The target was an addiction module toxin of the RelE/StbE family, from the Terrabacteria group.

Target sequence: MDYKIEFSKKAKKQFKSLPKLFQERLAPQINALASNPRPRGSIQLSGVEEDVYRIRVGDYRIVYEIYDKILLVWIIEMGHRREVYRKK

Starting antibody Fv: VH: QVQLVQSGAEVKKPGSSVKVSCKASGYTFNIRSINWVRQAPGQGLEWIGQIHTNFAVTNYNAKFQGRVTITVDKSTTTAYMELSSLRSEDTAVYFCAGYVFSAGQDVRLYWGQGTTVTVSS VL: DIQMTQSPSSLSASVGDRVTITCKASQDIGKYLAWYQQKPGKAPKFLIYYASRRVWGVPDRFSGSGSGTDFTLTISSLQPEDFATYFCQQNYKKTRTFGQGTKLEIK

Co-folded model of the target and the binder:
């Protein structure tokens, strides 16, 4: 039972802007969501919707949404934790 | 800011259908889901269903399964709720509510003004 | 189906009172419980989500607690504008169910 992985326009841009070494580190973690969209260590972010999650790889985070009815993982955004806080 | 404007009041005969619209306006359409809730005169709130605007995934209250269809038209930023095989007990005010999930995980729920649907012979 | 039962169905209280409204779910819903306020002729107002998280702009006198099956909404010092009907709503998984409502009347 494999989920399809799709990226938002924002997430595509964020991923492409990462140094290649970090792309290579993050890609396997994102791809693993296809077979296990709720891995150990994932954190549910929504208090009113149960399907928005975050996983972390080092100081990077990946925020995604799960659509079980259509077997889809939608990558909403990603980035370095410190960079996100600084921009806000 | 987001505003939800619903279509006007409807008077319907039993056995017919009604389609209520809920148009989002304001700054960008950031609504993650549109929920439909109704309230019969003197009664409590009843959830009808929802649509997630991303990919149009729907969830319905089992009571309405088979007679309700919720859709979204992204080009007009409008959601629709169609209820078929109307009966007198479907007389109610129908509300749409848009759920917005903002940066920092703040939650906002915006309500339409309500649409009165009266089912009578 | 997840059923939500509120208590009491109605209550009367005076300005300044501490008011407690309870909501019981027919099964474990974790913390996926919301509270709404509704005044006659108006759309409901979102107060609390995830059992205890106050929606932005909601006065501090409103608080929520509970998990699993038993939940509470508390108004610590009742104000005249708090006269309304209060609804809990489960939002566990893909369904939503409202409680029957609690009408709060001011003496």
């Amino acid at each position: 039972m494999d989920y399809k992985i799709e990226f938002s326009k924002k997430a595509k841009k964020q991923f492409k802007s990462l140094p290649k070494l970090f792309q290579e580190r993050l890609a396997p973690q994102i791809n693993a969501l296809a077979s296990n969209p709720r891995p150990r260590g994932s954190i549910q972010l929504s208090g009113v919707e149960e399907d928005v999650y975050r996983i972390r790889v080092g100081d990077y985070r990946i925020v995604y949404e799960i659509y079980d009815k259509i077997l889809l993982v939608w990558i909403i955004e990603m980035g370095h934790r410190r960079e996100v806080y600084r921009k806000k | 800011q987001v505003q939800l404007v619903q279509s006007g009041a409807e008077v319907k005969k039993p056995g017919s259908s009604v389609k209520v619209s809920c148009k989002a306006s304001g700054y960008t359409f950031n609504i993650r889901s549109i929920n439909w809730v109704r309230q019969a005169p003197g009664q409590g709130l009843e959830w009808i269903g929802q649509i997630h605007t991303n990919f149009a995934v729907t969830n319905y209250n089992a009571k309405f399964q088979g007679r309700v269809t919720i859709t979204v038209d992204k080009s007009t930023t409008t959601a629709y709720m169609e209820l078929s095989s109307l009966r007198s007990e479907d007389t109610a005010v129908y509300f749409c509510a848009g759920y917005v999930f903002s940066a920092g995980q703040d939650v906002r729920l915006y309500w339409g003004q309500g649409t009165t649907v009266t089912v009578s012979s | 189906d997840i059923q939500m039962t509120q208590s009491p169905s109605s209550l009367s209280a005076s300005v300044g009172d501490r008011v407690t409204i309870t909501c019981k779910a027919s099964q474990d819903i974790g913390k996926y419980l919301a509270w709404y306020q509704q005044k006659p002729g108006k759309a409901p107002k979102f107060l609390i989500y995830y059992a205890s998280r106050r929606v932005w702009g909601v006065p501090d006198r409103f608080s929520g607690s509970g998990s699993g099956t038993d939940f509470t909404l508390t108004i610590s010092s009742l104000q005249p504008e708090d006269f309304a009907t209060y609804f809990c709503q489960q939002n566990y998984k893909k369904t939503r169910t409202f409680g029957q409502g609690t009408k709060l009347e001011i003496k």

The starting site had two main parts. Light-chain residues and heavy-chain CDR-H3 surrounded the target loop from Gln44 to Asp51, while heavy-chain CDR-H2 covered a hydrophobic patch formed by target Tyr67, Ile70, Leu72 and Trp74. Numbering is sequential along each chain and follows no antibody scheme. Every structure and binding outcome here was computed, not measured.

## Design 1: light-chain 49

With leucine in place of light-chain Tyr49, the target was predicted to be engaged about as well as by the starting design. This framework tyrosine had rested against target Val48, and leucine reached both Val48 and Gly47, suggesting that an aliphatic side chain could do the same job. The edit was not kept.

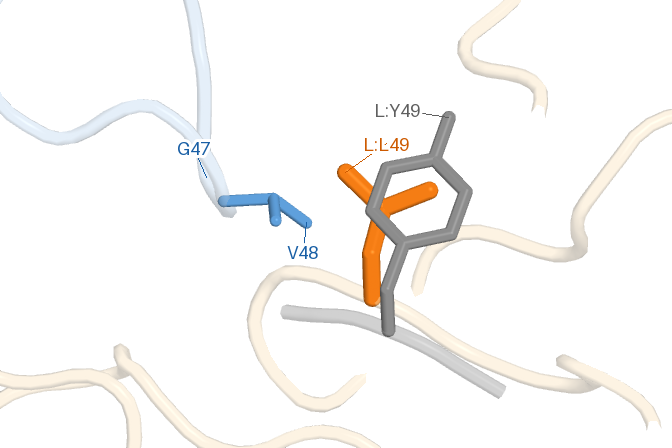
Leucine (orange) in place of light-chain Tyr49 (gray), beside target Gly47 and Val48 (blue). Only one of the repeated predictions is pictured each time, with dashes for its possible hydrogen bonds; the text follows the consensus of the predictions, so the two can differ.

## Design 2: heavy-chain 29 and 103, light-chain 32

Glutamate in place of heavy-chain Phe29, methionine in place of heavy-chain Ala103 and tryptophan in place of light-chain Tyr32 together strengthened predicted binding. In CDR-L1, tryptophan gave up a hydrogen bond to target Gln44 but spread across Gln44 and Ser46 through Glu50. In CDR-H3, alanine had only grazed target Lys88, whereas methionine met Val63 and Glu77, with a backbone hydrogen bond to the latter. Heavy-chain 29 made no lasting contact in either model.

Broader coverage may have helped, though no single edit could be credited. All three went into the running best.

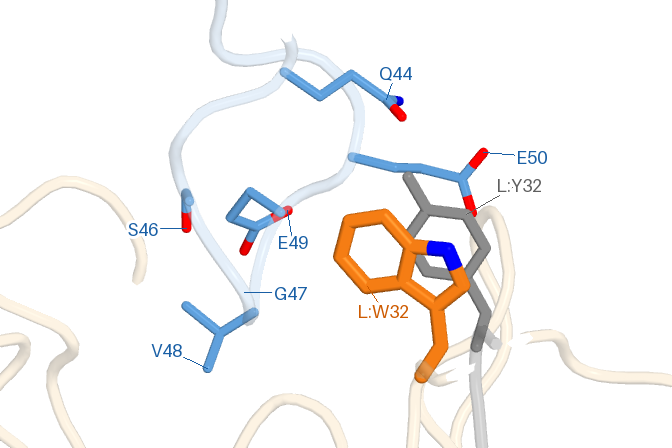
Tryptophan in place of light-chain Tyr32, with target Gln44 and Ser46 through Glu50.

## Design 3: heavy-chain 55

All told, the variant with valine in place of heavy-chain Phe55 was predicted to bind more strongly. This CDR-H2 position lost target Ile70 but kept Tyr67, Leu72 and Trp74. Elsewhere, heavy-chain Met103 reached target Met78. A compact hydrophobic group may have let the antibody settle more comfortably against the bulky patch. Valine was carried forward.

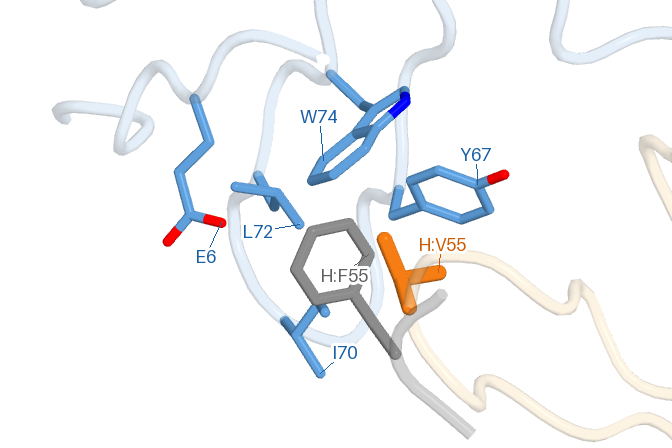
Valine in place of heavy-chain Phe55, with target Tyr67, Ile70, Leu72 and Trp74.

## Design 4: heavy-chain 54

The mutant with aspartate in place of heavy-chain Asn54 looked like an improvement in predicted binding. Both CDR-H2 residues lay against target Trp74, but aspartate added a hydrogen bond, plausibly because a carboxylate is a good acceptor for the indole NH. Hydrogen bonds also appeared from heavy-chain Asn30 to target Lys10 and from heavy-chain Gln50 to target Glu49, which lost its bond to heavy-chain Ser33. This became the running best.

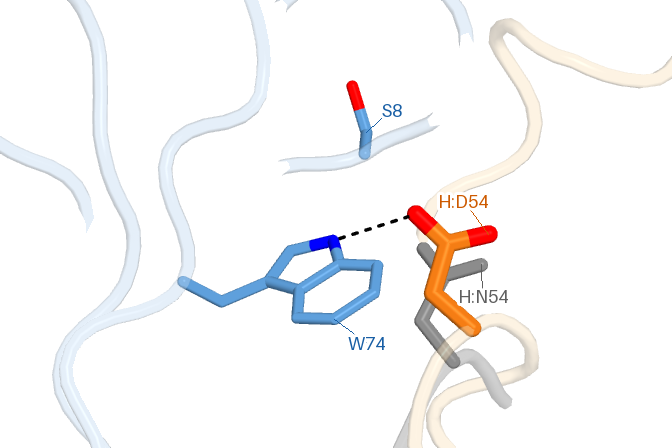
Aspartate in place of heavy-chain Asn54, with target Ser8 and Trp74.

## Design 5: heavy-chain 55

With proline in place of heavy-chain Val55, modelled binding was far worse than for the running best. Proline touched the same three target residues, but neighbouring heavy-chain Asp54 exchanged its hydrogen bond to target Trp74 for a backbone one. Proline restricts the backbone and lacks an amide hydrogen, so it may have distorted CDR-H2. Valine stayed.

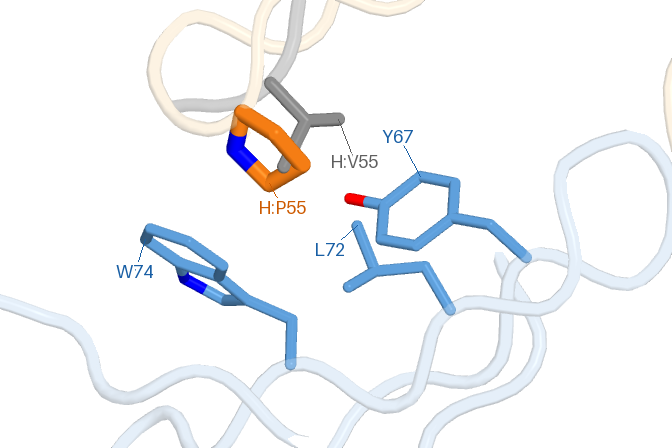
Proline in place of heavy-chain Val55, with target Tyr67, Leu72 and Trp74.

## Design 6: heavy-chain 55 and 104, light-chain 92

Leucine in place of heavy-chain Val55, tryptophan in place of heavy-chain Gly104 and arginine in place of light-chain Tyr92 greatly weakened predicted binding. Leucine kept valine's partners, tryptophan met target Arg81 where glycine had skimmed Val84 through Arg86, and arginine added a salt bridge to target Glu50. However, heavy-chain Arg32 lost its salt bridge to target Glu65, and heavy-chain Asp54 its hydrogen bond to target Trp74. Added bulk may have displaced the heavy-chain loops, but the cause was not isolated. None was kept.

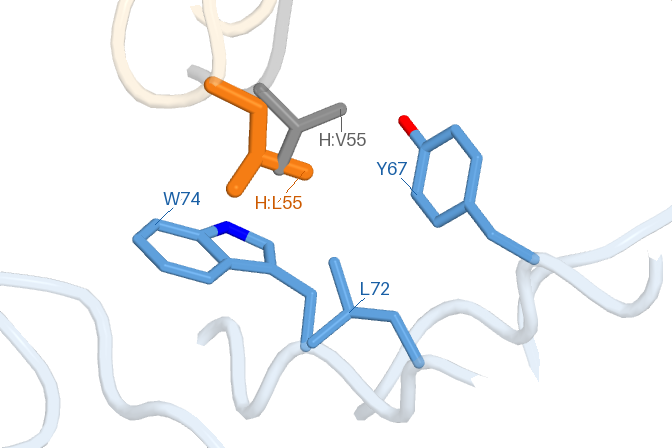
Leucine in place of heavy-chain Val55, with target Tyr67, Leu72 and Trp74.

## Design 7: light-chain 91

Overall, the variant with glutamine in place of light-chain Asn91 was computed to bind more weakly. The CDR-L3 asparagine had hydrogen-bonded to the backbone of target Val48, while glutamine found no stable partner. One extra methylene probably put the amide out of position. Asparagine stayed.

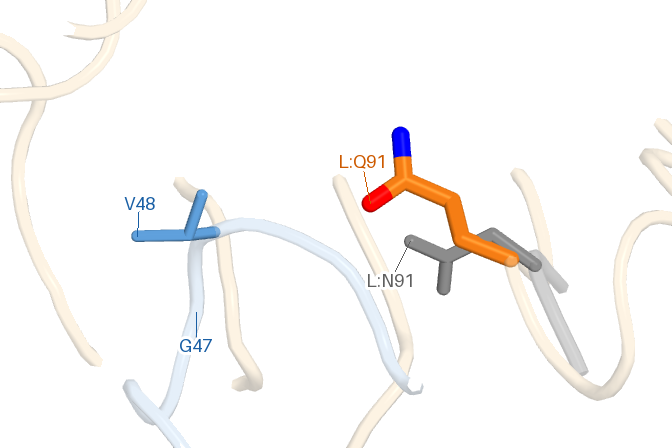
Glutamine in place of light-chain Asn91, with target Gly47 and Val48.

## Design 8: heavy-chain 55, 99 and 106

The heavy-chain mutant with proline in place of Val55, lysine in place of Tyr99 and glycine in place of Asp106 honestly looked like a large step backward in the prediction. Lysine replaced tyrosine's packing against target Val48 with a hydrogen bond to its backbone and a salt bridge to target Glu49. Neither residue at 106 held a contact. Proline covered the hydrophobic patch, but heavy-chain Asp54 lost its bond to target Trp74. Proline's cost in design 5 could account for the drop, leaving the other edits unresolved. All were discarded.

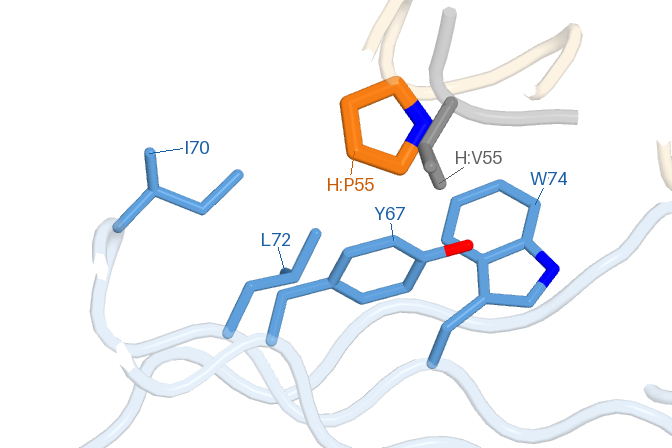
Proline in place of heavy-chain Val55, with target Tyr67, Ile70, Leu72 and Trp74.

## Design 9: heavy-chain 54 and 106, light-chain 93

With asparagine in place of heavy-chain Asp54, glycine in place of heavy-chain Asp106 and asparagine in place of light-chain Lys93, predicted engagement was worse than for the running best. The three hydrogen bonds gained in design 4 disappeared, making the reversion at 54 the likeliest cause. Light-chain Asn93 gained a backbone hydrogen bond to target Glu50, and glycine made no steady contact. None was carried forward.

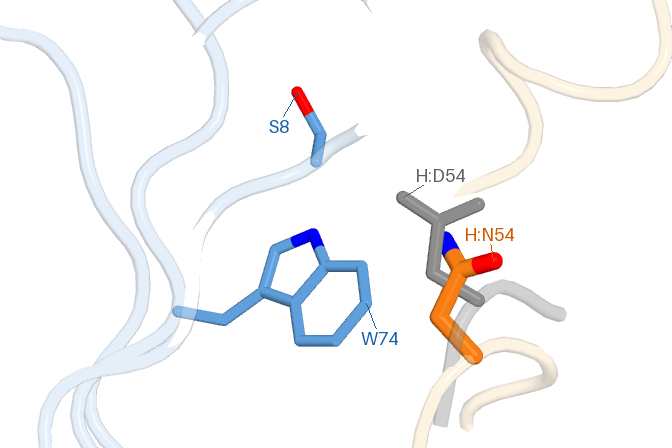
Asparagine in place of heavy-chain Asp54, with target Ser8 and Trp74.

## Design 10: heavy-chain 55 and 106, light-chain 33

Proline in place of heavy-chain Val55, glycine in place of heavy-chain Asp106 and valine in place of light-chain Leu33 sharply weakened modelled binding. Only position 55 consistently touched the target, before or after. Proline added target Ile70, yet heavy-chain Asp54 again lost its bond to target Trp74, consistent with a disturbed CDR-H2. The edits were dropped.

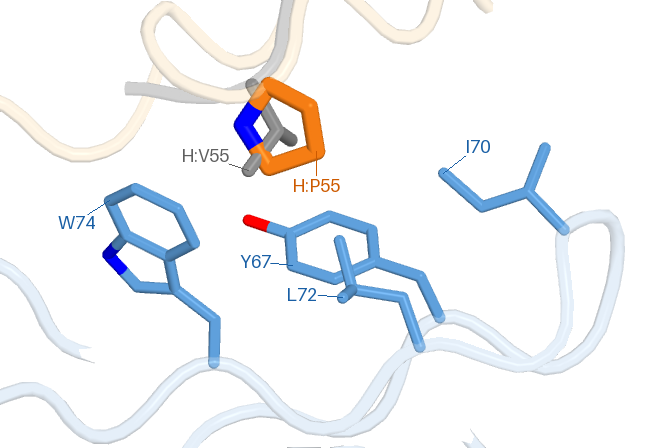
Proline in place of heavy-chain Val55, beside target Tyr67, Ile70, Leu72 and Trp74.

## Design 11: light-chain 93

All told, the variant with valine in place of light-chain Lys93 was predicted to bind more weakly. Both CDR-L3 residues merely brushed target Glu50, so direct contacts did not explain this. Removing a positive charge near the acidic loop may have mattered, as may the lost bond from heavy-chain Gln50 to target Glu49. Lysine stayed.

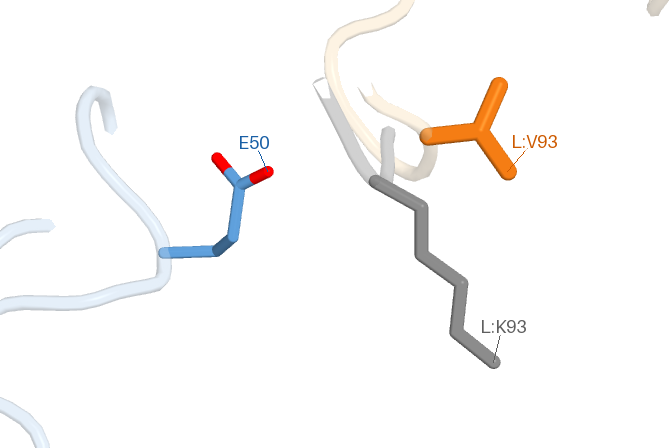
Valine in place of light-chain Lys93, with target Glu50.

## Design 12: light-chain 32

The mutant with histidine in place of light-chain Trp32 looked like a step backward in computed binding. Tryptophan had covered target Gln44 and Gly47 through Glu50, hydrogen-bonding to Glu50. Histidine hardly reached the loop, and light-chain Asn91 lost its bond to target Val48. The smaller ring apparently could not span this surface, so tryptophan stayed.

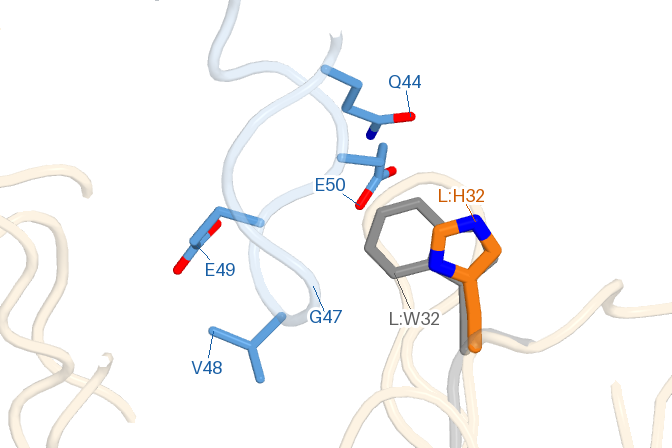
Histidine in place of light-chain Trp32, with target Gln44 and Gly47 through Glu50.

## Design 13: heavy-chain 107

With threonine in place of heavy-chain Val107, the target was predicted to be engaged about as well as by the running best. This similarly sized but more polar CDR-H3 residue largely lost contact with target Val48. Light-chain Phe46 picked up that contact, perhaps compensating. The edit was not kept.

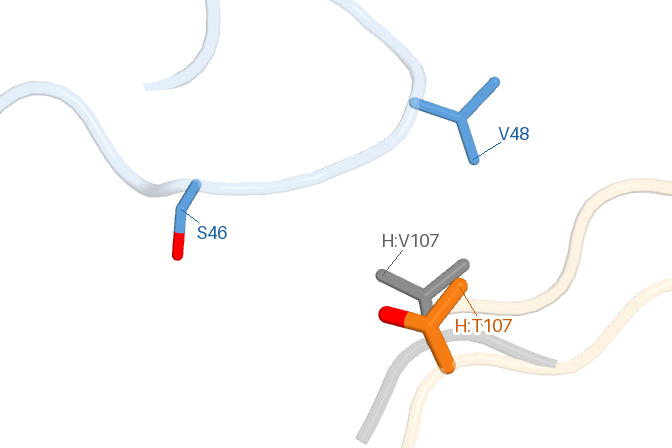
Threonine in place of heavy-chain Val107, with target Ser46 and Val48.

## Design 14: light-chain 91

What aspartate in place of light-chain Asn91 did to predicted binding was weaken it. The hydrogen bond to the target Val48 backbone vanished, leaving only glancing contact. Aspartate matches asparagine's length but lacks its donor group, so alongside design 7 this suggested that both reach and hydrogen donation mattered. Asparagine stayed.

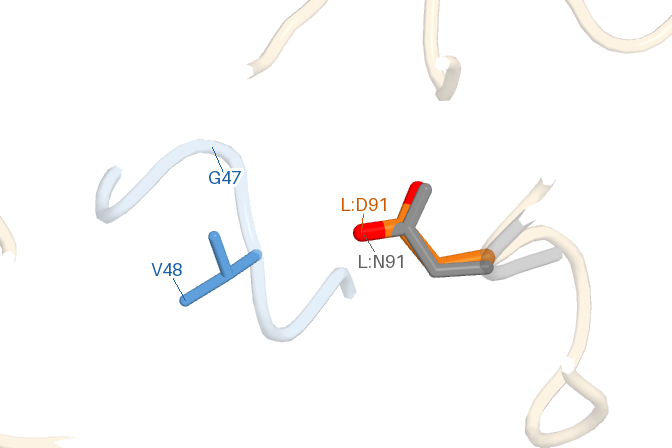
Aspartate in place of light-chain Asn91, with target Gly47 and Val48.

## Design 15: heavy-chain 103

On balance, the variant with lysine in place of heavy-chain Met103 was predicted to bind much the same. Methionine's packing against target Arg61, Val63, Glu77 through Gly79 and Val84 was lost. The backbone hydrogen bond to target Glu77 survived, and heavy-chain Gly104 added another. Either the packing contributed little or new contacts offset its loss. Methionine was retained.

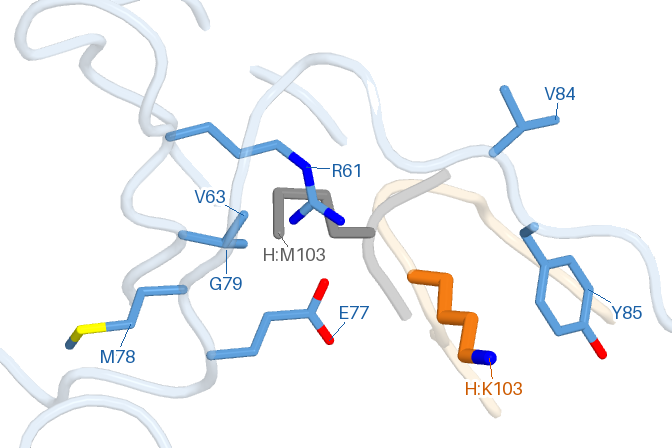
Lysine in place of heavy-chain Met103, with target Arg61, Val63, Glu77 through Gly79 and Val84.

## Design 16: light-chain 49

Honestly, the mutant with serine in place of light-chain Tyr49 looked like a setback in the prediction. Tyrosine had lain against target Gly47 and Val48, while serine only grazed Gly47, and two heavy-chain hydrogen bonds were lost. Since leucine had been tolerated in the starting design, hydrophobic bulk seemed to be the requirement. Tyrosine stayed.

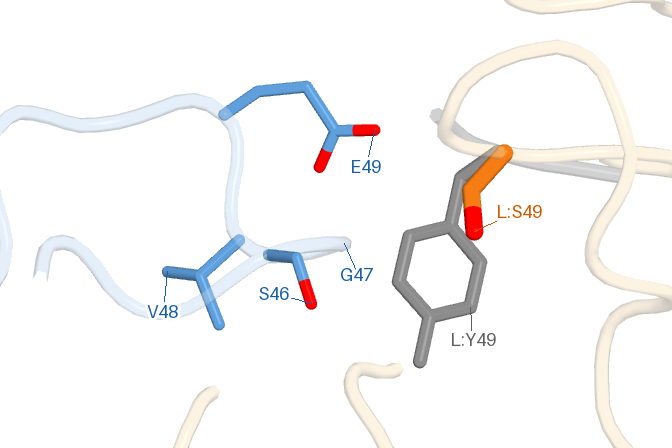
Serine in place of light-chain Tyr49, with target Ser46 through Glu49.

## Final design

Design 4 was the overall best, with a confidently modelled interface and far better predicted binding than the start. Its heavy-chain edits were glutamate in place of Phe29, aspartate in place of Asn54, valine in place of Phe55 and methionine in place of Ala103. Its light-chain edit was tryptophan in place of Tyr32.

Final sequence: VH: QVQLVQSGAEVKKPGSSVKVSCKASGYTENIRSINWVRQAPGQGLEWIGQIHTDVAVTNYNAKFQGRVTITVDKSTTTAYMELSSLRSEDTAVYFCAGYVFSMGQDVRLYWGQGTTVTVSS VL: DIQMTQSPSSLSASVGDRVTITCKASQDIGKWLAWYQQKPGKAPKFLIYYASRRVWGVPDRFSGSGSGTDFTLTISSLQPEDFATYFCQQNYKKTRTFGQGTKLEIK

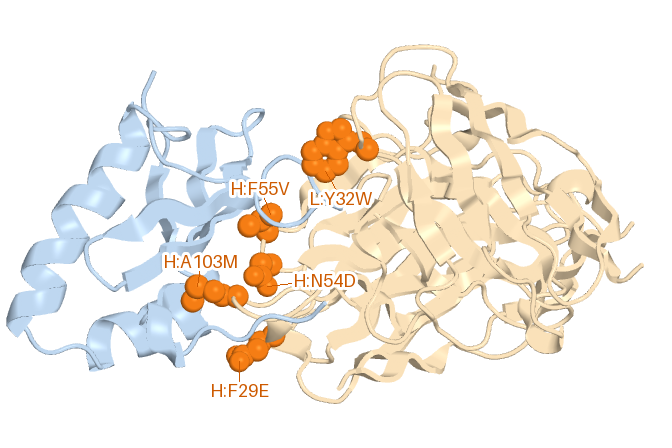
The final complex, with the target pale blue, the binder pale orange and side chains changed from the start as orange spheres.

## What this target wants

Around the target loop from Gln44 to Asp51, the predictions favored a broad aromatic ring at light-chain 32, hydrophobic bulk at light-chain 49 and a short amide at light-chain 91. Positive charge appeared to suit the loop's acidic end: light-chain Arg96 and Lys94 paired with target Glu49 and Asp51, and lysine was preferred to valine at light-chain 93.

At target Tyr67, Leu72 and Trp74, they favored compact valine at heavy-chain 55 beside a hydrogen-bonding aspartate at 54, with heavy-chain Arg32 bridging to nearby target Glu65. Heavy-chain 103 accepted methionine or lysine, and 107 valine or threonine.

The predictions argued against proline at heavy-chain 55, small replacements at light-chain 32 or 49, and a longer or acidic residue at light-chain 91. Every large drop coincided with loss of the side-chain bond from heavy-chain Asp54 to target Trp74, and new salt bridges elsewhere brought no rescue.